A binder for this site on a DUF433 domain-containing protein from Bacteroidota has to cover a largely helical patch of aromatic and aliphatic side chains while accommodating the polar groups among them. Burying nonpolar surface is generally favorable, but a polar group that loses its water needs a new partner. All structures here are computer models, and the effects on binding are predicted from them, not measured.

Target sequence: MTTYITERIAIDPDICNGKPIIRGMRITVQTVLEFLFAGTTRDELLYQYPALENEDIDACFEFTIEMMNRNYFIKDIKHVA

Starting minibinder, 84 residues: SEVDWDDPEELLRIAREVPRMSPEELQRLLDSFRELDPEFDPDEFARRLERPTALEAFGAFIAFSVPSGMSPRELVRAARRVLQ

The binder's helix 4 supplies most of the interface. Its A57, A60, F61 and F64 lie across a surface that includes target L33, L36, F37, F61 and T64, while helices 3 and 5 help surround target F37. Each variant is built on the template, the best design so far, and mutations always refer to the binder.

## Variant 1: F61I, P67F

The binder with F61I and P67F is predicted to underperform the starting template by a wide margin. In the template, binder F61 lies against target Q30, L33, E34 and F37, and binder P67 meets target M67. The variant has no reliable docking geometry, so its contacts are unknown. Isoleucine may cover less than the ring it replaces, or the new phenylalanine may crowd its neighbors.

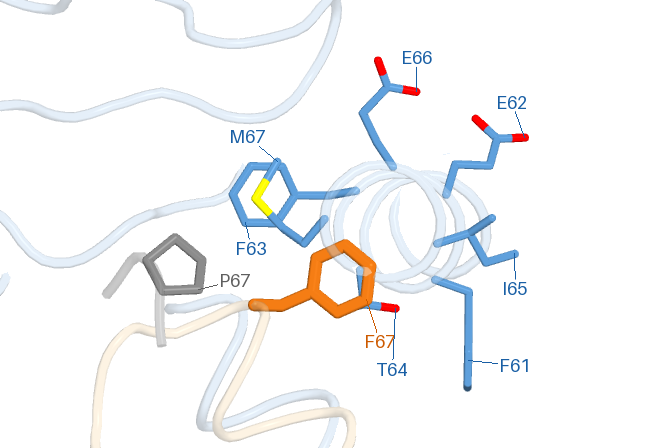
P67F overlaid on the template's pose near target T64 and M67, with the old side chain gray, the new one orange and target residues blue. Dashes in these pictures mark polar contacts in a single prediction; a bond that most other predictions lack is treated as absent in the text.

## Variant 2: E25S, E56R, F58V

Consider E25S, E56R and F58V, which together greatly worsen predicted binding. Binder E25 has no lasting target contact, E56 grazes target F61, and F58 rests on target F37. The variant cannot be placed with confidence. Lost aromatic packing is a plausible cause, although the charge changes may contribute.

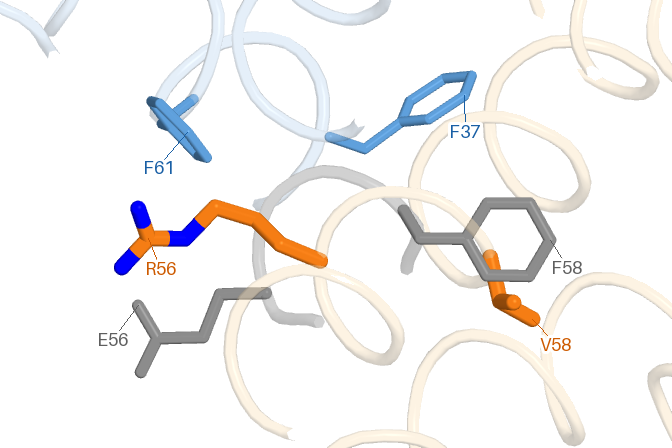
E56R and F58V overlaid on the template's pose, with target F37 and F61.

## Variant 3: L49M, A63I

Computed against the template, L49M with A63I is strongly negative for binding. Binder L49 only brushes target F37, while A63 sits against target M68. No dependable complex emerges. A branched isoleucine may not fit where alanine does, but its effect cannot be separated from that of L49M.

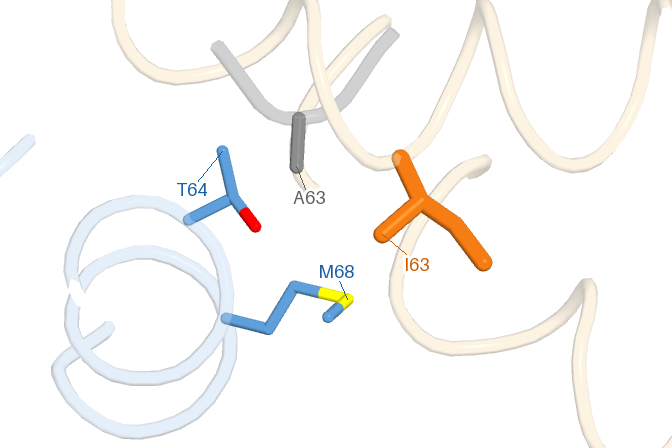
A63I superimposed on the template's pose, with target T64 and M68.

## Variant 4: E9W, F45Y, A60S

Predicted binding with E9W, F45Y and A60S worsens sharply. Binder E9 makes no consistent contact, but F45 touches target F37, and A60 nestles among target L33, F61 and T64. The new arrangement is uncertain. Both interface mutations add a hydroxyl to mostly nonpolar surroundings, where it may lack a partner.

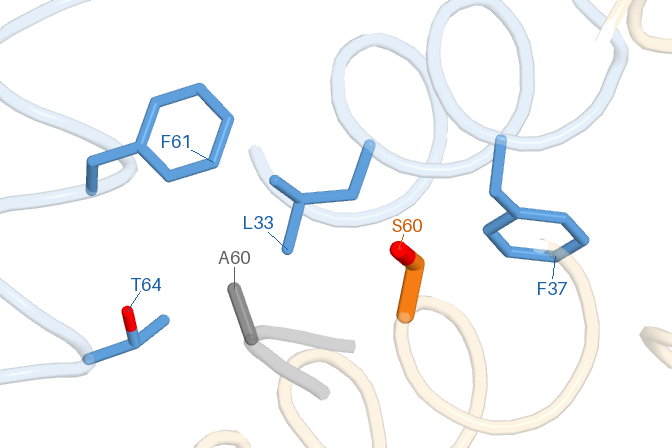
A60S laid onto the template's pose, with target L33, F61 and T64.

## Variant 5: A57R, A60R, F61I

Given A57R, A60R and F61I, the variant is expected to fall far short of the template in binding. Binder A57 fits against target L36, F37 and F61, about a helical turn from binder A60. No trustworthy placement results. Long, charged arginines probably suit neither position, and the binder also gives up its F61 ring.

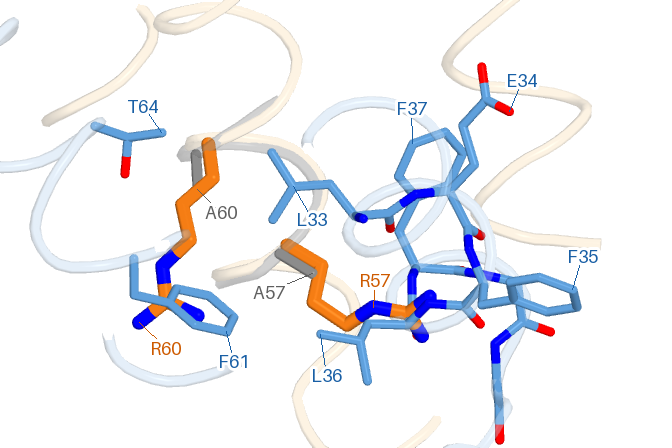
A57R and A60R overlaid on the template's pose, near target L33, L36, F37, F61 and T64.

## Variant 6: L12R, A57R, P67F

The binder with L12R, A57R and P67F is predicted to underperform the template severely. Binder L12 lightly touches target M68, so both arginines replace residues facing nonpolar surface. The new contacts are unresolved, leaving buried charge and added bulk beside target M67 as possible causes.

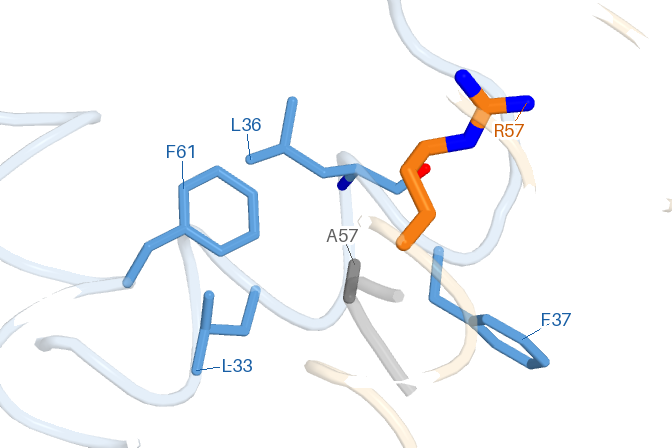
A57R with target L33, L36, F37 and F61.

## Variant 7: A54W, R81N

Consider A54W and R81N, which make modelled binding much worse. Binder A54 lies against target F37, whereas R81 only skims target Q30 and E34. The variant finds no convincing orientation, perhaps because tryptophan needs far more room than a methyl group occupies.

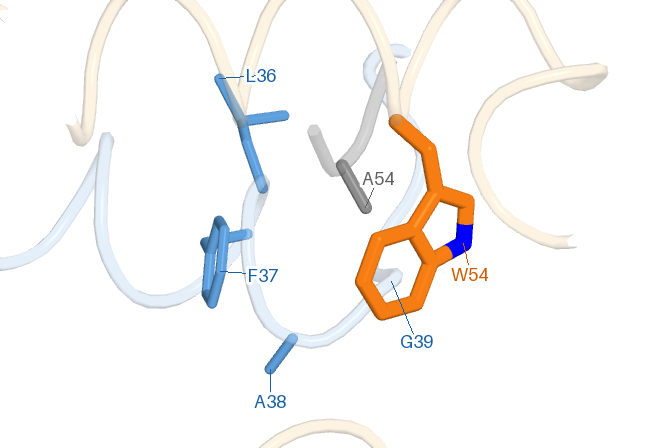
A54W with target L36, F37, A38 and G39.

## Variant 8: L12R, M70R

Computed against the template, L12R with M70R is negative for binding. The original contacts are marginal: binder L12 with target M68, and binder M70 with target Q30. These explain little, and the variant's placement is uncertain. Replacing hydrophobic residues with charges might disturb the binder's own packing.

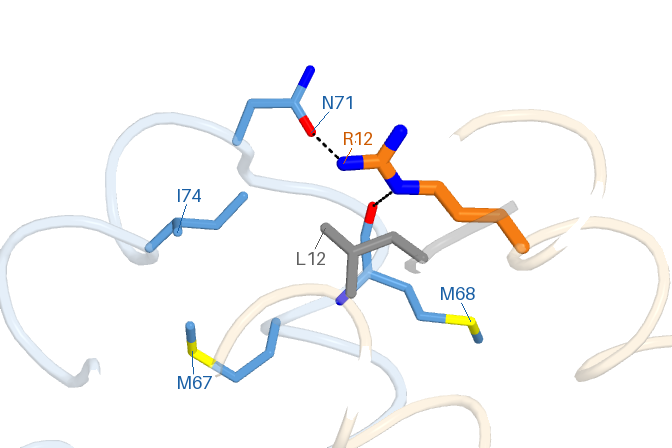
L12R with target M67, M68, N71 and I74.

## Variant 9: F45L, V82A

Predicted binding with F45L and V82A worsens greatly. Binder F45 and V82 both contact target F37, and the valine also reaches target A38. No reliable complex is obtained. Shrinking both together may leave target F37 poorly enclosed, which says little about either mutation alone.

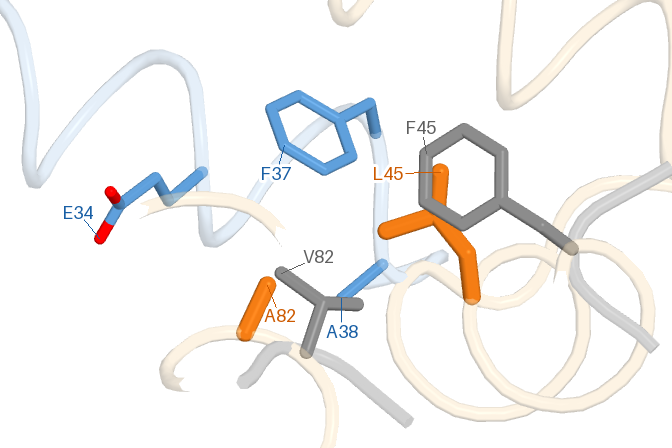
F45L and V82A superimposed on the template's pose, with target E34, F37 and A38.

## Variant 10: A15F, A60S

Given A15F and A60S, the variant is expected to bind far less well than the template. Binder A15 just reaches target M68, while A60 is set against target L33, F61 and T64. The new geometry is undetermined. A60S again accompanies a loss, consistent with a poorly tolerated hydroxyl, though the bulky phenylalanine could also be responsible.

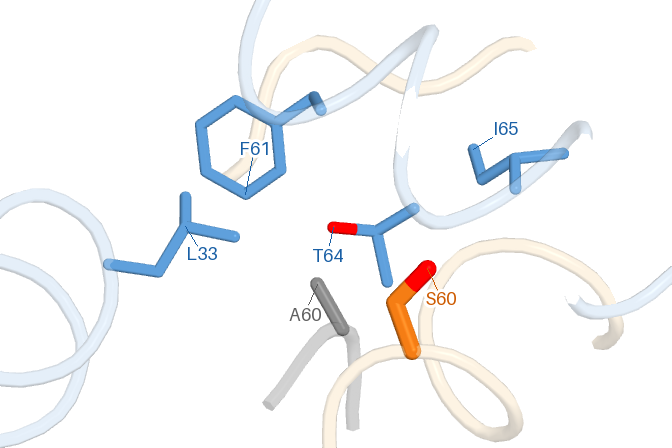
A60S with target L33, F61, T64 and I65.

## Variant 11: R51M, A57E

The binder with R51M and A57E is predicted to trail far behind the template, which is still the starting design. Binder R51 donates a hydrogen bond to the backbone of target G39, something a methionine side chain cannot do. Glutamate would bring charge toward target L36, F37 and F61. Either could be costly, but no dependable structure tells us which.

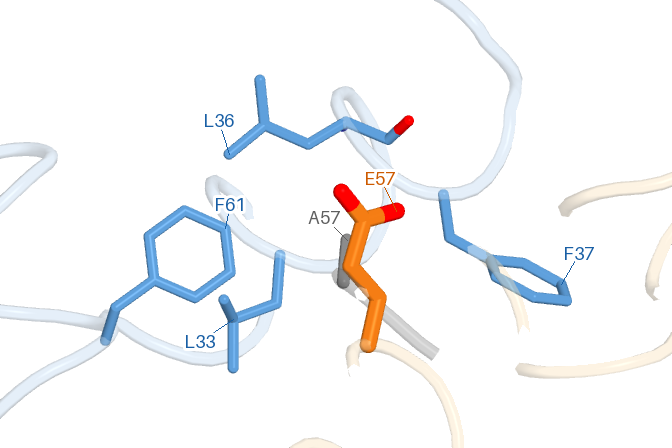
A57E with target L33, L36, F37 and F61.

## Variant 12: A78S, V82A

Consider A78S and V82A, which greatly improve predicted binding. Binder A78 only grazes target Q30 and E34, whereas S78 forms a hydrogen bond to that Q30. At binder position 82, packing shifts from target F37 and A38 to E34 and F37. Binder A79 now meets target F37, and binder L83 meets target A38.

The smaller residue may let helix 5 settle closer while serine satisfies a polar neighbor. V82A also appears in the unfavorable variant 9, so it does not guarantee a gain. The pair is carried forward in the new template.

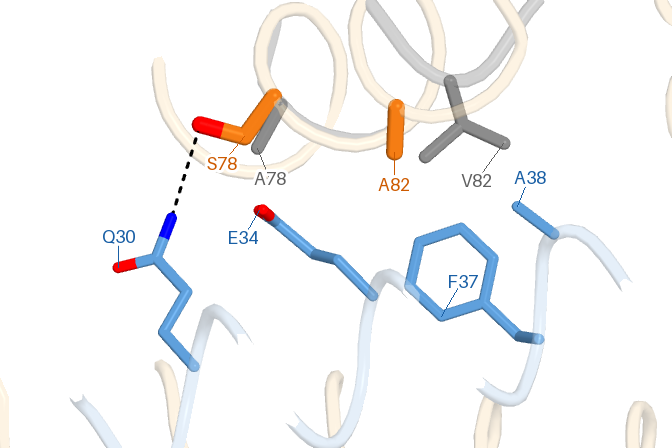
A78S and V82A with target Q30, E34, F37 and A38.

## Variant 13: F61Y, A79G, L83F

Computed against the new template, the combination of F61Y, A79G and L83F is strongly negative for binding. Binder Y61 keeps target L33, E34 and F37 but loses Q30. Binder G79 hardly reaches target F37, while F83 touches target A38 as leucine does. Glycine may both thin the packing and loosen helix 5, although the aromatic substitutions could share the blame.

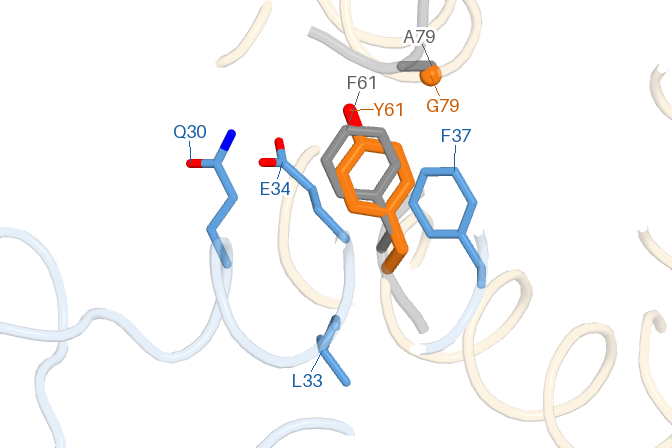
F61Y and A79G with target Q30, L33, E34 and F37.

## Variant 14: T53E, P67A

Predicted binding with T53E and P67A improves. Binder T53 has no stable target partner, but E53 lies against target R42 and forms a salt bridge with it. Binder A67 retains proline's contact with target M67. Elsewhere, binder L49 gains packing against target F37, and binder F61 loses target Q30. Charge pairing and a more helix-friendly residue may both help, and both mutations join the template.

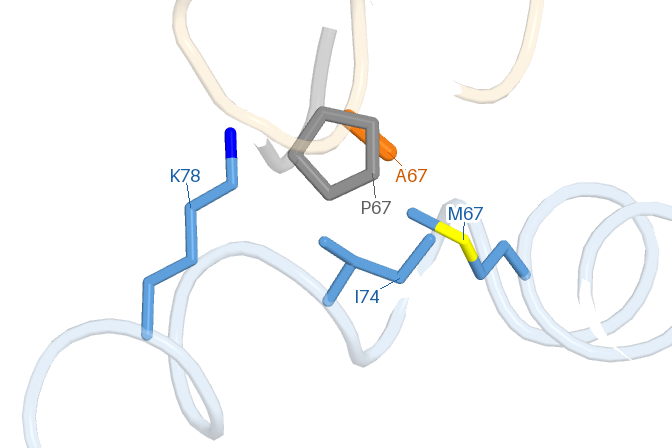
P67A with target M67, I74 and K78.

## Variant 15: R51H, F58L

Given R51H and F58L, the variant is expected to roughly equal the template in binding. Binder R51, which now rests on target T41, gives way to a histidine with no persistent contact, and L58 only brushes target F37. Binder S78 loses the hydrogen bonds it makes in this template to target Q30 and E34, and L83 loses a contact with target F37. These losses do not explain the flat outcome. The template is unchanged.

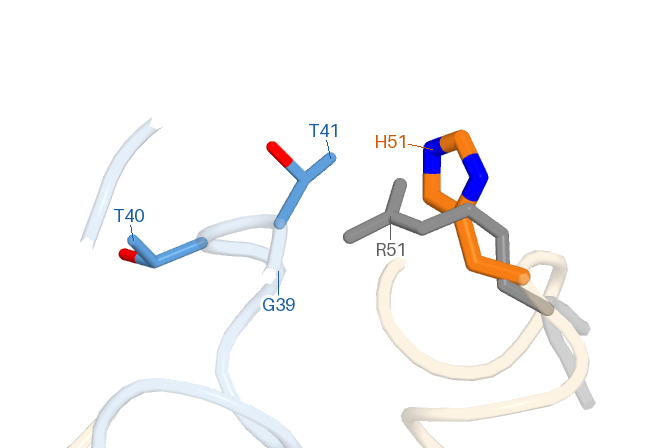
R51H with target G39, T40 and T41.

## Variant 16: E56L, A60N, A82N

The binder with E56L, A60N and A82N is predicted to underperform the template. Binder L56 makes fuller contact with target F61 than glutamate does, and both asparagines keep the alanines' neighbors. However, binder S78 loses its hydrogen bond to target Q30, and L83 leaves target F37. The larger, polar amides may be costly to bury or may displace helix 5.

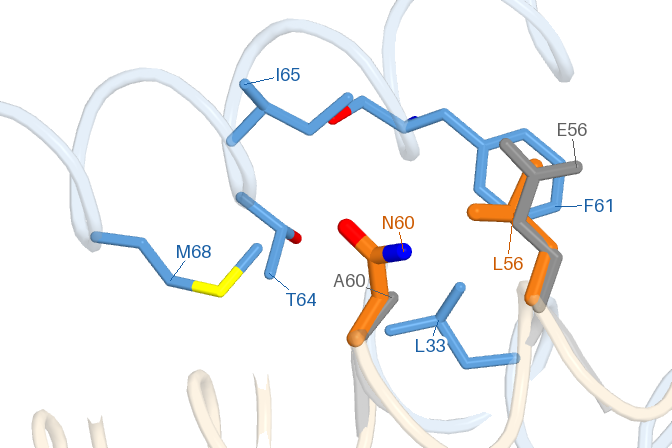
E56L and A60N with target L33, F61 and T64.

## Variant 17: L12I, A67G, S68M

Consider L12I, A67G and S68M, which together improve predicted binding. Binder I12 packs against target M68, which leucine only grazes. Binder G67 trades packing on target M67 for faint contacts with target M67, F73 and I74. Where binder S68 skims target M67 and K78, methionine settles against target P20 and I74. The added nonpolar burial plausibly outweighs the lost methyl group, and all three mutations are kept.

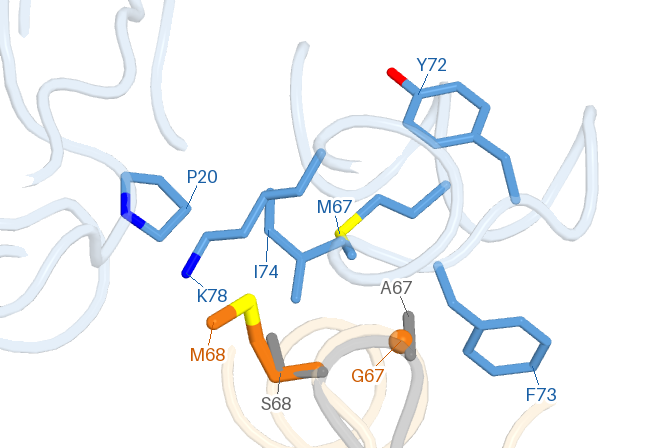
A67G and S68M with target P20, M67, F73, I74 and K78.

## What the target favors

The best design overall is variant 17, which carries L12I, T53E, P67G, S68M, A78S and V82A relative to the start. Its interface is confidently modelled, and its predicted binding is far better than the starting design's.

Final sequence: SEVDWDDPEELIRIAREVPRMSPEELQRLLDSFRELDPEFDPDEFARRLERPEALEAFGAFIAFSVGMGMSPRELVRSARRALQ

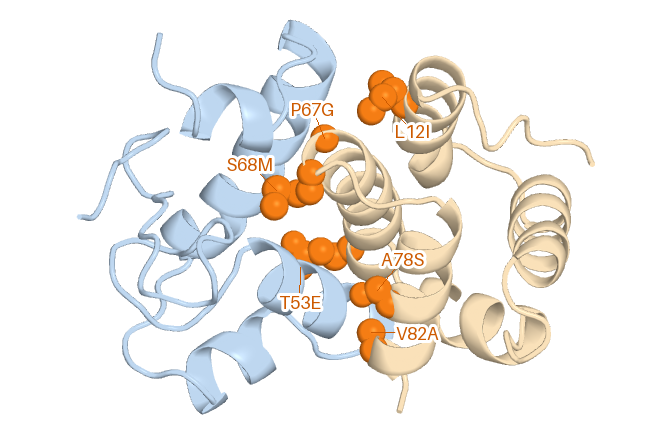
The final complex, with the target pale blue, the binder pale orange and side chains that differ from the start as orange spheres.

The predictions favor a nonpolar binder face that mixes small and large side chains. On helix 4, alanines at 54, 57, 60 and 63 lie close to the target, while F61 covers target E34 and F37. Binder F64, never varied, spans a patch including target P20, V29, L33 and F63. Binder F45, L49, F58, A79, A82 and L83 further surround target F37, although leucine at 58 is tolerated alongside R51H.

Around this core, the favored designs match the local chemistry: serine at 78 for target Q30 and E34, glutamate at 53 for target R42, isoleucine at 12 for target M68, and a small residue at 67 beside a methionine that reaches target P20 and I74.

The predictions disfavor variants that put bulk or polarity at the helix 4 alanines, replace binder F45 or F61, or introduce arginine at 12 or phenylalanine at 67. Every variant combines mutations, so each of these single-position preferences remains an inference.